# Reading the interface of a minibinder against a Streptococcus transposase

The starting design is a 91-residue minibinder with four helices. Its first helix lies along a largely hydrophobic surface of the target, a Mutator family transposase from Streptococcus, while the other three touch surrounding patches.

Target sequence: MTDGFKGLEQIISQAYSLAKPQRCLIYISRNLASKVKRADRAVILEQFKTIYRAENLEMAVQALEDFIAEWKPKYRKVWRILIIF

Starting design: QNSSEEISVLVALRGLREFENESDIQDFVDDLDSDESERALENAEEMEEIFDEMEELVKKEENPEKRESYLKQVKNLKKKNKKIIKLLRKK

A model of the two together, with the target as the first chain:
């Protein structure tokens, strides 16, 4: 688990550098906002941004795990936005 | 510092790990509207390039236990992504 997950992250980074796919963060934010209650919108969007503001991949992974754990119980399908965009 | 695009690839791969079975994938595809389906297909097809590069990089890993573990993880994610593509193309 630990080495495989860590090694996979580094392989992902190298593969990105070679393939250079185009993805749009603004699309993710718009979709996320549209699928949650207005009362949650500001909080969930700010927490989502912390994933992309992380200083390194390890911290980004942790922020992502925290995001899913926080919001998945209330929005069972919120992780789908991560895949779509 | 990582680019937002690099992190978004990591995020997408983490999302793929959430699928426990093919029924989860079917439910995901069934819930998408037309615009979401078009975007998901484009992204899934783009991710195929990422998987190809990941497999090539895994071949270079000298530790056989790590190489086997990484390849298994990549193939599992790739299998899920191919299922998504197949289902989206049928819509």
């Amino acid at each position: 688990m630990t080495d495989g997950f860590k090694g996979l992250e580094q392989i992902i980074s190298q593969a990105y550098s070679l393939a250079k796919p185009q993805r749009c963060l603004i699309y993710i934010s718009r979709n996320l906002a549209s699928k949650v209650k207005r009362a949650d919108r500001a909080v969930i969007l700010e927490q989502f941004k912390t994933i992309y503001r992380a200083e390194n991949l390890e911290m980004a992974v942790q922020a992502l795990e925290d995001f899913i754990a926080e919001w998945k119980p209330k929005y069972r399908k919120v992780w789908r936005i991560l895949i779509i965009f | 510092q990582n680019s937002s695009e690099e992190i978004s690839v990591l995020v997408a791969l983490r999302g793929l790990r959430e699928f426990e079975n093919e029924s989860d994938i079917q439910d995901f595809v069934d819930d998408l509207d037309s615009d979401e389906s078009e975007r998901a297909l484009e992204n899934a097809e783009e991710m195929e390039e990422i998987f190809d590069e990941m497999e090539e990089l895994v071949k270079k890993e000298e530790n056989p236990e790590k190489r086997e573990s990484y390849l298994k993880q990549v193939k599992n994610l790739k299998k899920k992504n191919k299922k998504i593509i197949k289902l989206l193309r049928k819509k």

Nothing here is measured: all structures and effects on binding are computed. Each candidate makes one substitution in the current lead, the best binder so far, which is initially the starting design.

## Tyr70→Phe

Would you keep Tyr70→Phe or drop it? Either way, predicted binding hardly shifts, so the lead stands. In helix 4, tyrosine rests against target Gly4, Gly7 and Ile11, while phenylalanine meets Gly7 and Leu8. The hydroxyl appears dispensable.

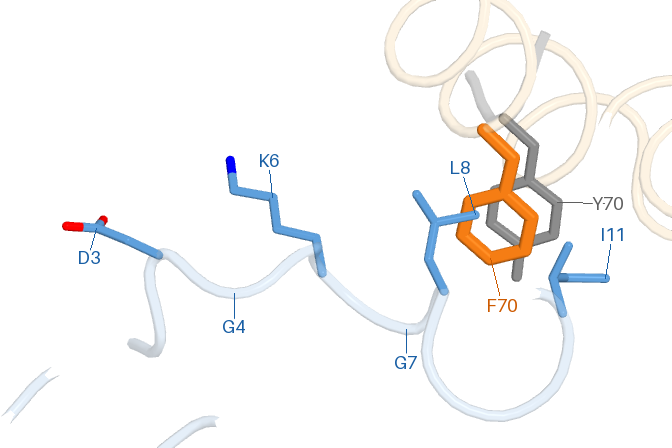
Tyr70→Phe, with the old side chain gray, the new one orange and target residues, including Gly7, Leu8 and Ile11, blue. These views use one predicted model apiece and draw its polar contacts as dashes; a bond that most other predictions lack is treated as absent in the text.

## Asp31→Glu

Should you expect Asp31→Glu to boost binding? No, expect little change, and Asp31 stays. This helix 2 aspartate forms salt bridges with target Lys77 and Arg80. The longer glutamate keeps the charge but pairs only with Lys77.

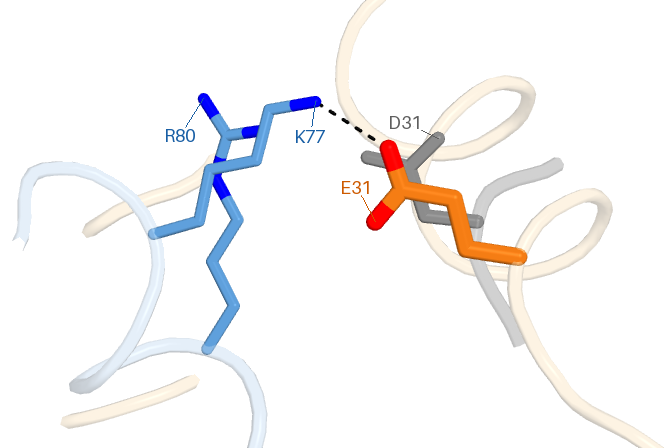
Asp31→Glu beside target Lys77 and Arg80.

## Phe28→Leu

Is Phe28→Leu a reason to worry? No, it seems to leave predicted binding alone, and Phe28 remains. Leucine in helix 2 loses the ring's contact with target Ile83 but still covers Arg80 and Ile84, which may be enough.

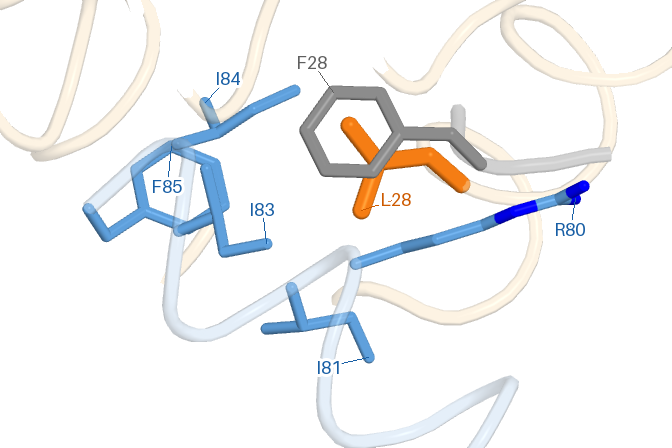
Phe28→Leu near target Arg80, Ile83 and Ile84.

## Asp31→Ile

Is Asp31→Ile likely to harm binding? No, it is predicted to be neutral, leaving the lead unchanged. Isoleucine trades the salt bridges to target Lys77 and Arg80 for hydrophobic contact with Ile81. Elsewhere, binder Arg17 gains a bridge to target Glu65, possibly compensating.

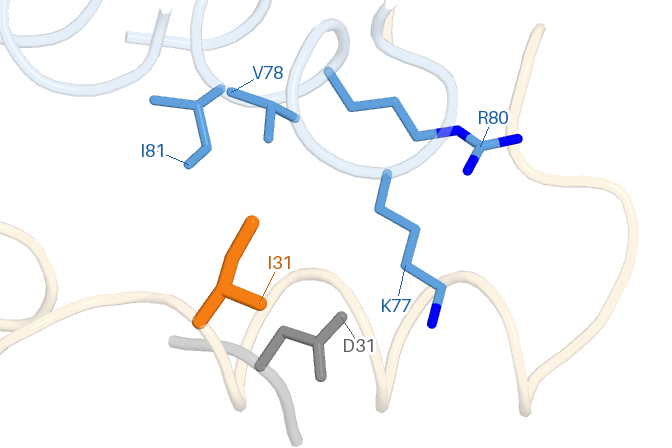
Asp31→Ile with target Lys77, Arg80 and Ile81.

## Glu46→Tyr

Is the Glu46→Tyr candidate predicted to be the better binder? No, it is comparable and is set aside. In helix 3, glutamate touches target Pro21 and Gln22 and hydrogen-bonds to the latter's backbone. Tyrosine shifts to target Ala19 and Lys20, bonding to the Lys20 backbone in what looks like an even exchange.

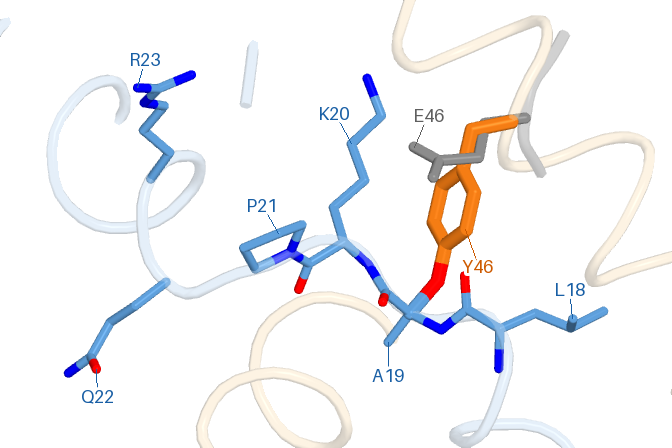
Glu46→Tyr alongside target Ala19, Lys20, Pro21 and Gln22.

## Glu18→Gln

Would you keep Glu18→Gln or drop it? Drop it; predicted binding suffers. This helix 1 position stays against target Trp79, but its salt bridge to target Lys72 becomes a hydrogen bond. Losing the charge attraction may contribute in this lead, as may packing lost by binder Arg14 and Ile50.

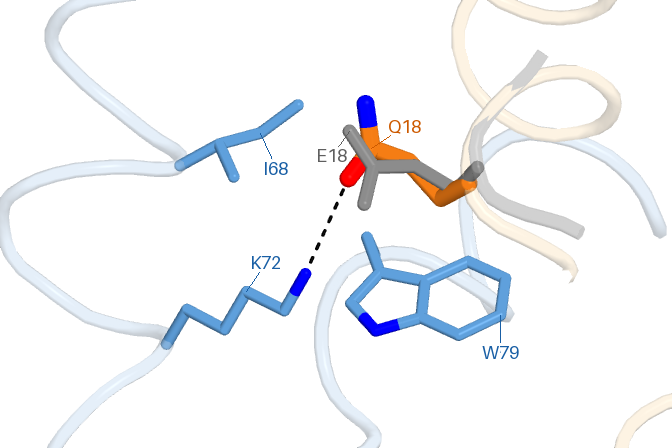
Glu18→Gln beside target Lys72 and Trp79.

## Val74→Ala

Should you expect a boost from Val74→Ala? No, expect much the same binding, so Val74 stays. This helix 4 valine only grazes target Leu8, and alanine makes no lasting contact, so there is probably little to lose.

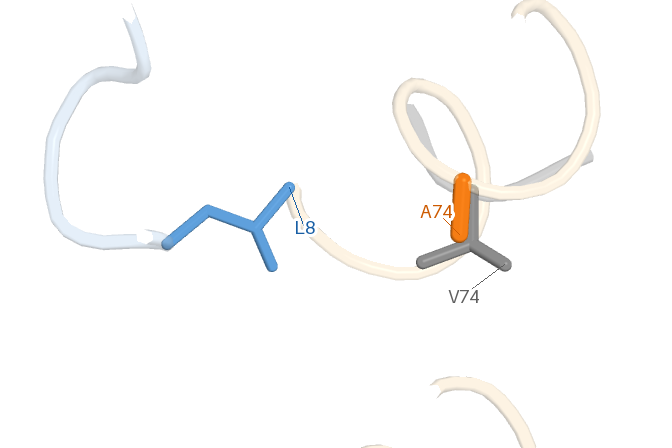
Val74→Ala near target Leu8.

## Glu6→Tyr

Should Glu6→Tyr concern you? No, modelled binding holds steady, as does the lead. In helix 1, tyrosine preserves glutamate's packing against target Ser13 and Tyr16, gives up the hydrogen bond to Ser13 and reaches target Leu57. These effects may cancel.

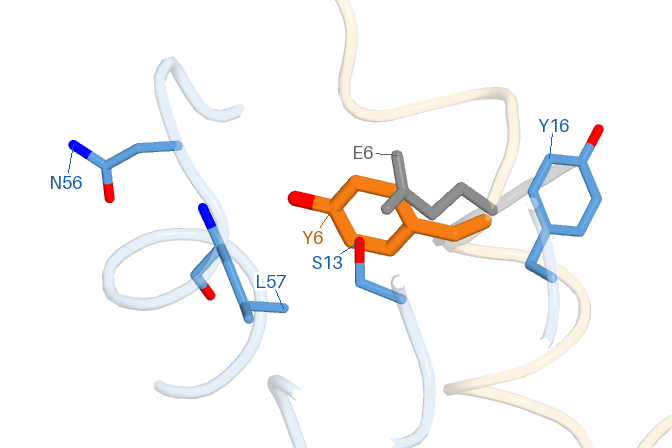
Glu6→Tyr with target Ser13, Tyr16 and Leu57.

## Glu6→Gln

Is Glu6→Gln likely to be harmful? No, it is predicted to help, and this candidate becomes the current lead. Glutamate hydrogen-bonds to target Ser13 and lies against Tyr16, whereas glutamine merely brushes Ser13 and Leu57. Nearby, binder Asn2 gains hydrogen bonds to the backbone of target Ala54, Asn56 and Leu57.

The binder's N-terminus may seat better, but the contacts do not fully explain the gain. Those bonds also appear with Glu46→Tyr, and Glu6→Tyr also removes the charge, both without predicted benefit.

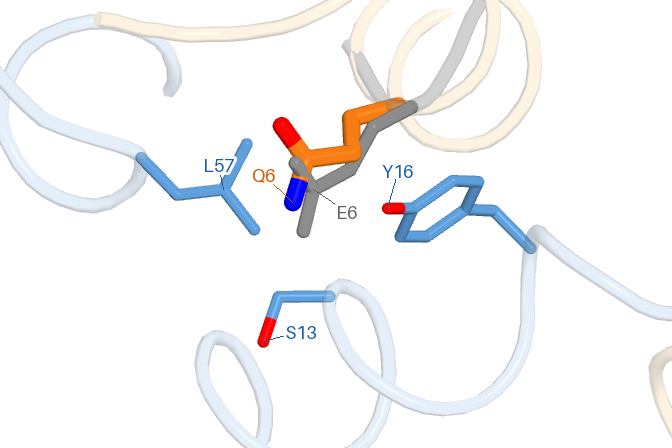
Glu6→Gln with target Ser13, Tyr16 and Leu57.

## Phe19→His

Is Phe19→His predicted to make a better binder? No, a worse one, so Phe19 stays. From the loop after helix 1, phenylalanine nestles against target Trp79 and Ile83. Histidine holds no stable contact, probably because its smaller, more polar ring suits this hydrophobic patch poorly.

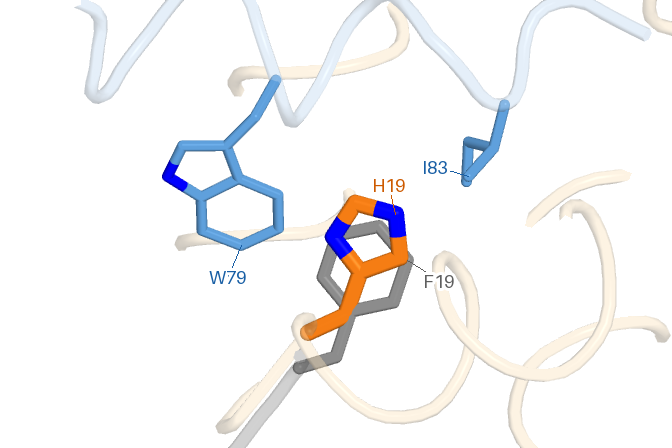
Phe19→His beside target Trp79 and Ile83.

## Tyr70→Val

Would you keep Tyr70→Val or drop it? It makes little difference to predicted binding, and Tyr70 remains. In the current lead, tyrosine touches target Gly7 and Leu8, while valine reaches only Gly7. Even the ring seems optional here.

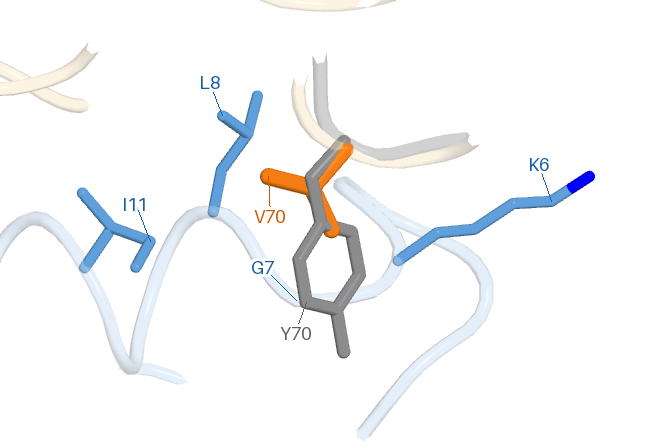
Tyr70→Val near target Gly7 and Leu8.

## Val11→Met

Should you expect Val11→Met to boost binding? Yes, a boost is predicted, and Met11 joins Gln6 in the current lead. In helix 1, valine sits among target Ile28, Phe48, Leu64 and Leu82. Methionine keeps Phe48 and Leu82 and exchanges the others for Ile51. Its longer, flexible side chain may fit this hydrophobic pocket better.

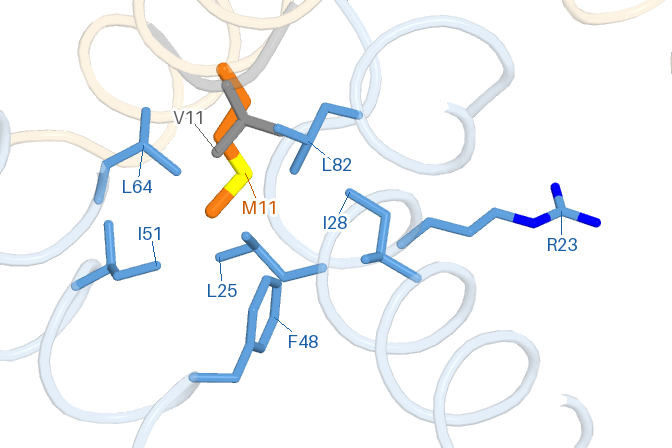
Val11→Met among target Ile28, Phe48, Ile51, Leu64 and Leu82.

## Arg14→Glu

Is Arg14→Glu a reason to worry? Yes, binding is predicted to worsen greatly, and the candidate is discarded. Both side chains reach from helix 1 to target Phe5, Leu64 and Ile68, but only arginine forms a salt bridge with target Glu65. Reversing the charge probably turns that attraction into repulsion.

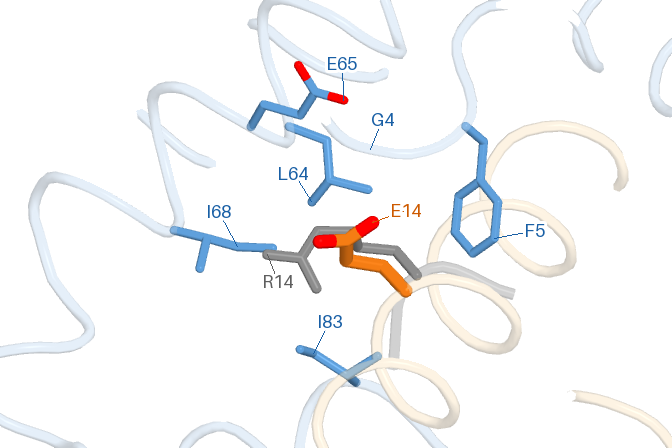
Arg14→Glu with target Phe5, Leu64, Glu65 and Ile68.

## Glu18→Gln alongside Gln6 and Met11

Is Glu18→Gln likely to harm binding in this lead? No, here it is predicted to be neutral, though Glu18 stays. Again the salt bridge to target Lys72 becomes a hydrogen bond, and contact with target Trp79 persists. These local contacts do not explain the different outcome, which suggests that the charge's value depends on the surrounding design.

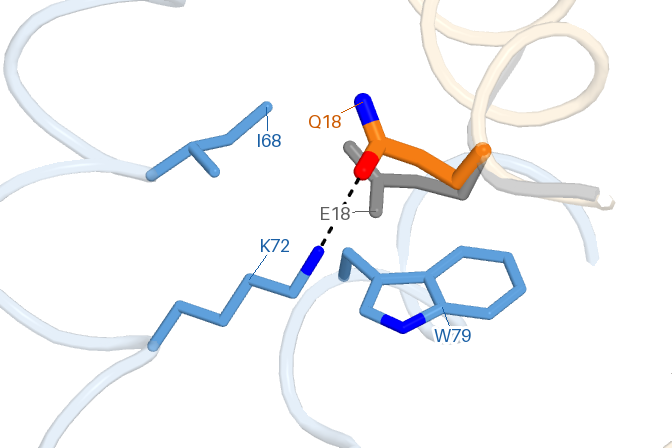
Glu18→Gln near target Ile68, Lys72 and Trp79.

## Glu5→Leu

Is the Glu5→Leu candidate predicted to bind better? No, about equally, so the lead stands. Glutamate in helix 1 skims target Pro21, while leucine settles against target Tyr16 and Ala19. Added hydrophobic contact does not automatically improve a prediction.

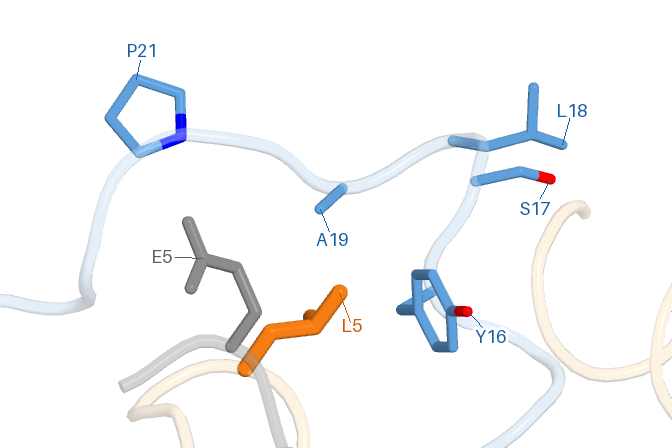
Glu5→Leu beside target Tyr16, Ala19 and Pro21.

## Glu42→Asp

Would you keep Glu42→Asp or drop it? Either way, computed binding is about the same, and Glu42 remains. Neither acid engages the target consistently from this helix 3 position, which probably explains why shortening it matters so little.

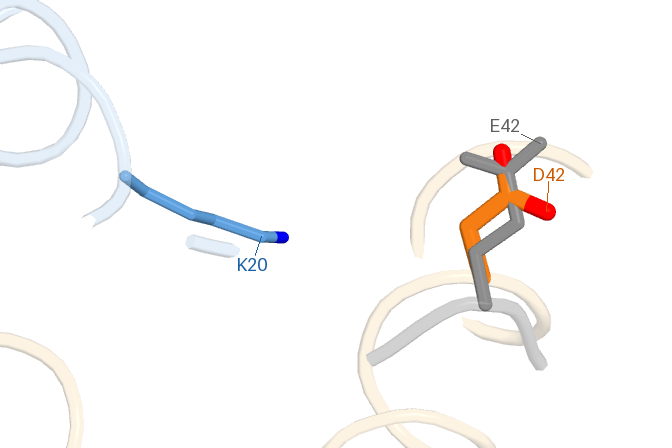
Glu42→Asp with target Lys20.

## Ser4→Trp

Should you expect a boost from Ser4→Trp? Yes, binding is predicted to improve, and Trp4 enters the current lead. Serine, early in helix 1, scarcely reaches target Gln22. Tryptophan lies against target Leu25, Ile28 and Tyr52 and hydrogen-bonds to the backbone of target Arg23. Its broad ring plausibly covers hydrophobic surface that serine leaves open.

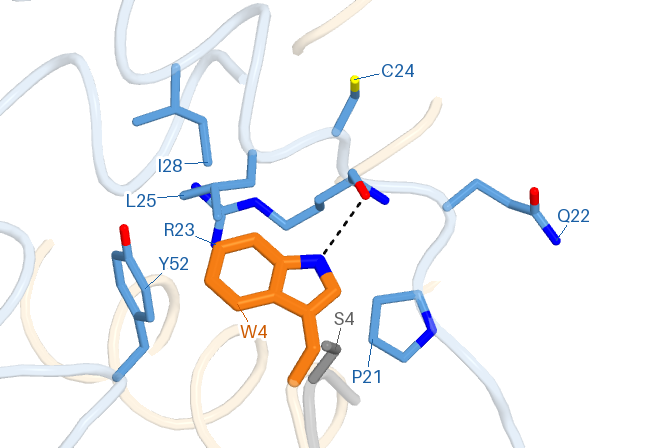
Ser4→Trp among target Arg23, Leu25, Ile28 and Tyr52.

## Asn2→Glu

Should Asn2→Glu concern you? Yes, binding is predicted to worsen, so Asn2 stays. Glutamate in the N-terminal loop still touches target Asn56 and Leu57, but the hydrogen bonds to their backbone and that of Ala54 disappear. Binder Gln1 also loses its backbone bond to target Glu55. Asparagine can both donate and accept hydrogen bonds, whereas the longer glutamate side chain only accepts, a likely reason for the loss.

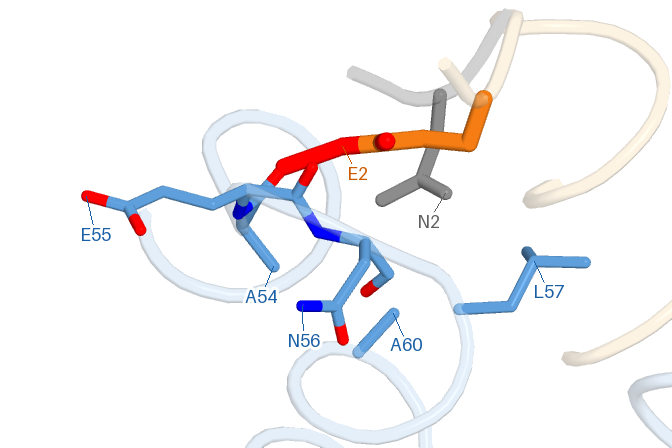
Asn2→Glu beside target Ala54, Glu55, Asn56 and Leu57.

## Ala12→Arg

Is Ala12→Arg likely to be harmful? No, it is predicted to be neutral and is not carried forward. Alanine in helix 1 makes only glancing contact with target Arg23, Leu82 and Ile83, as arginine does with Leu82, Ile83 and Phe85. There appears to be room for bulk but little to grip.

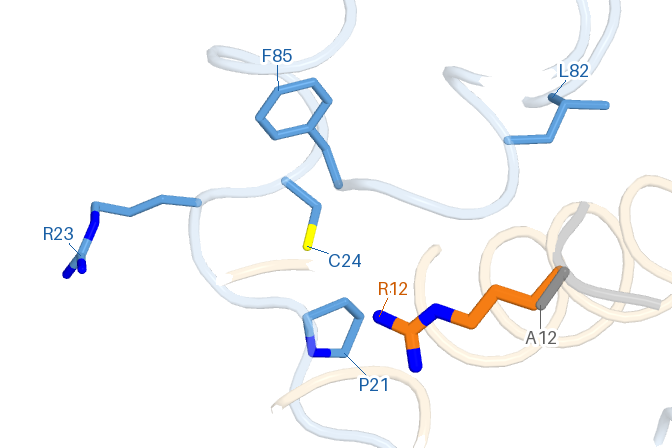
Ala12→Arg near target Arg23, Leu82 and Phe85.

## The resulting design

The best design carries Glu6→Gln, Val11→Met and Ser4→Trp, all in helix 1. It is predicted to bind far better than the start, and its interface is modelled with confidence.

Final sequence: QNSWEQISVLMALRGLREFENESDIQDFVDDLDSDESERALENAEEMEEIFDEMEELVKKEENPEKRESYLKQVKNLKKKNKKIIKLLRKK

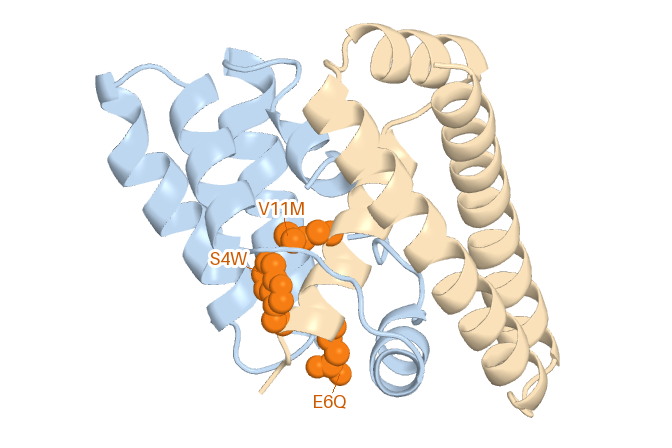
The final complex, with the target pale blue, the binder pale orange and the side chains that differ from the start as orange spheres.

## What this target wants from a binder

The predictions favor a first helix that fits the target's hydrophobic surface, with a large aromatic at binder position 4 against target Leu25, Ile28 and Tyr52, and a flexible hydrophobic side chain at 11 against target Phe48 and Leu82. At position 6 they prefer glutamine to glutamate or tyrosine, for uncertain reasons.

They also favor keeping binder Asn2 for the target backbone around Asn56, binder Arg14 for target Glu65, and binder Phe19 for target Trp79 and Ile83. Glutamate is the safer choice at 18, opposite target Lys72, although its advantage depends on context. Binder positions 5, 12, 28, 31, 42, 46, 70 and 74 tolerate the substitutions tried without benefiting.

The predictions argue against an acid at position 2, a polar ring at 19 and, most strongly, a negative charge at 14.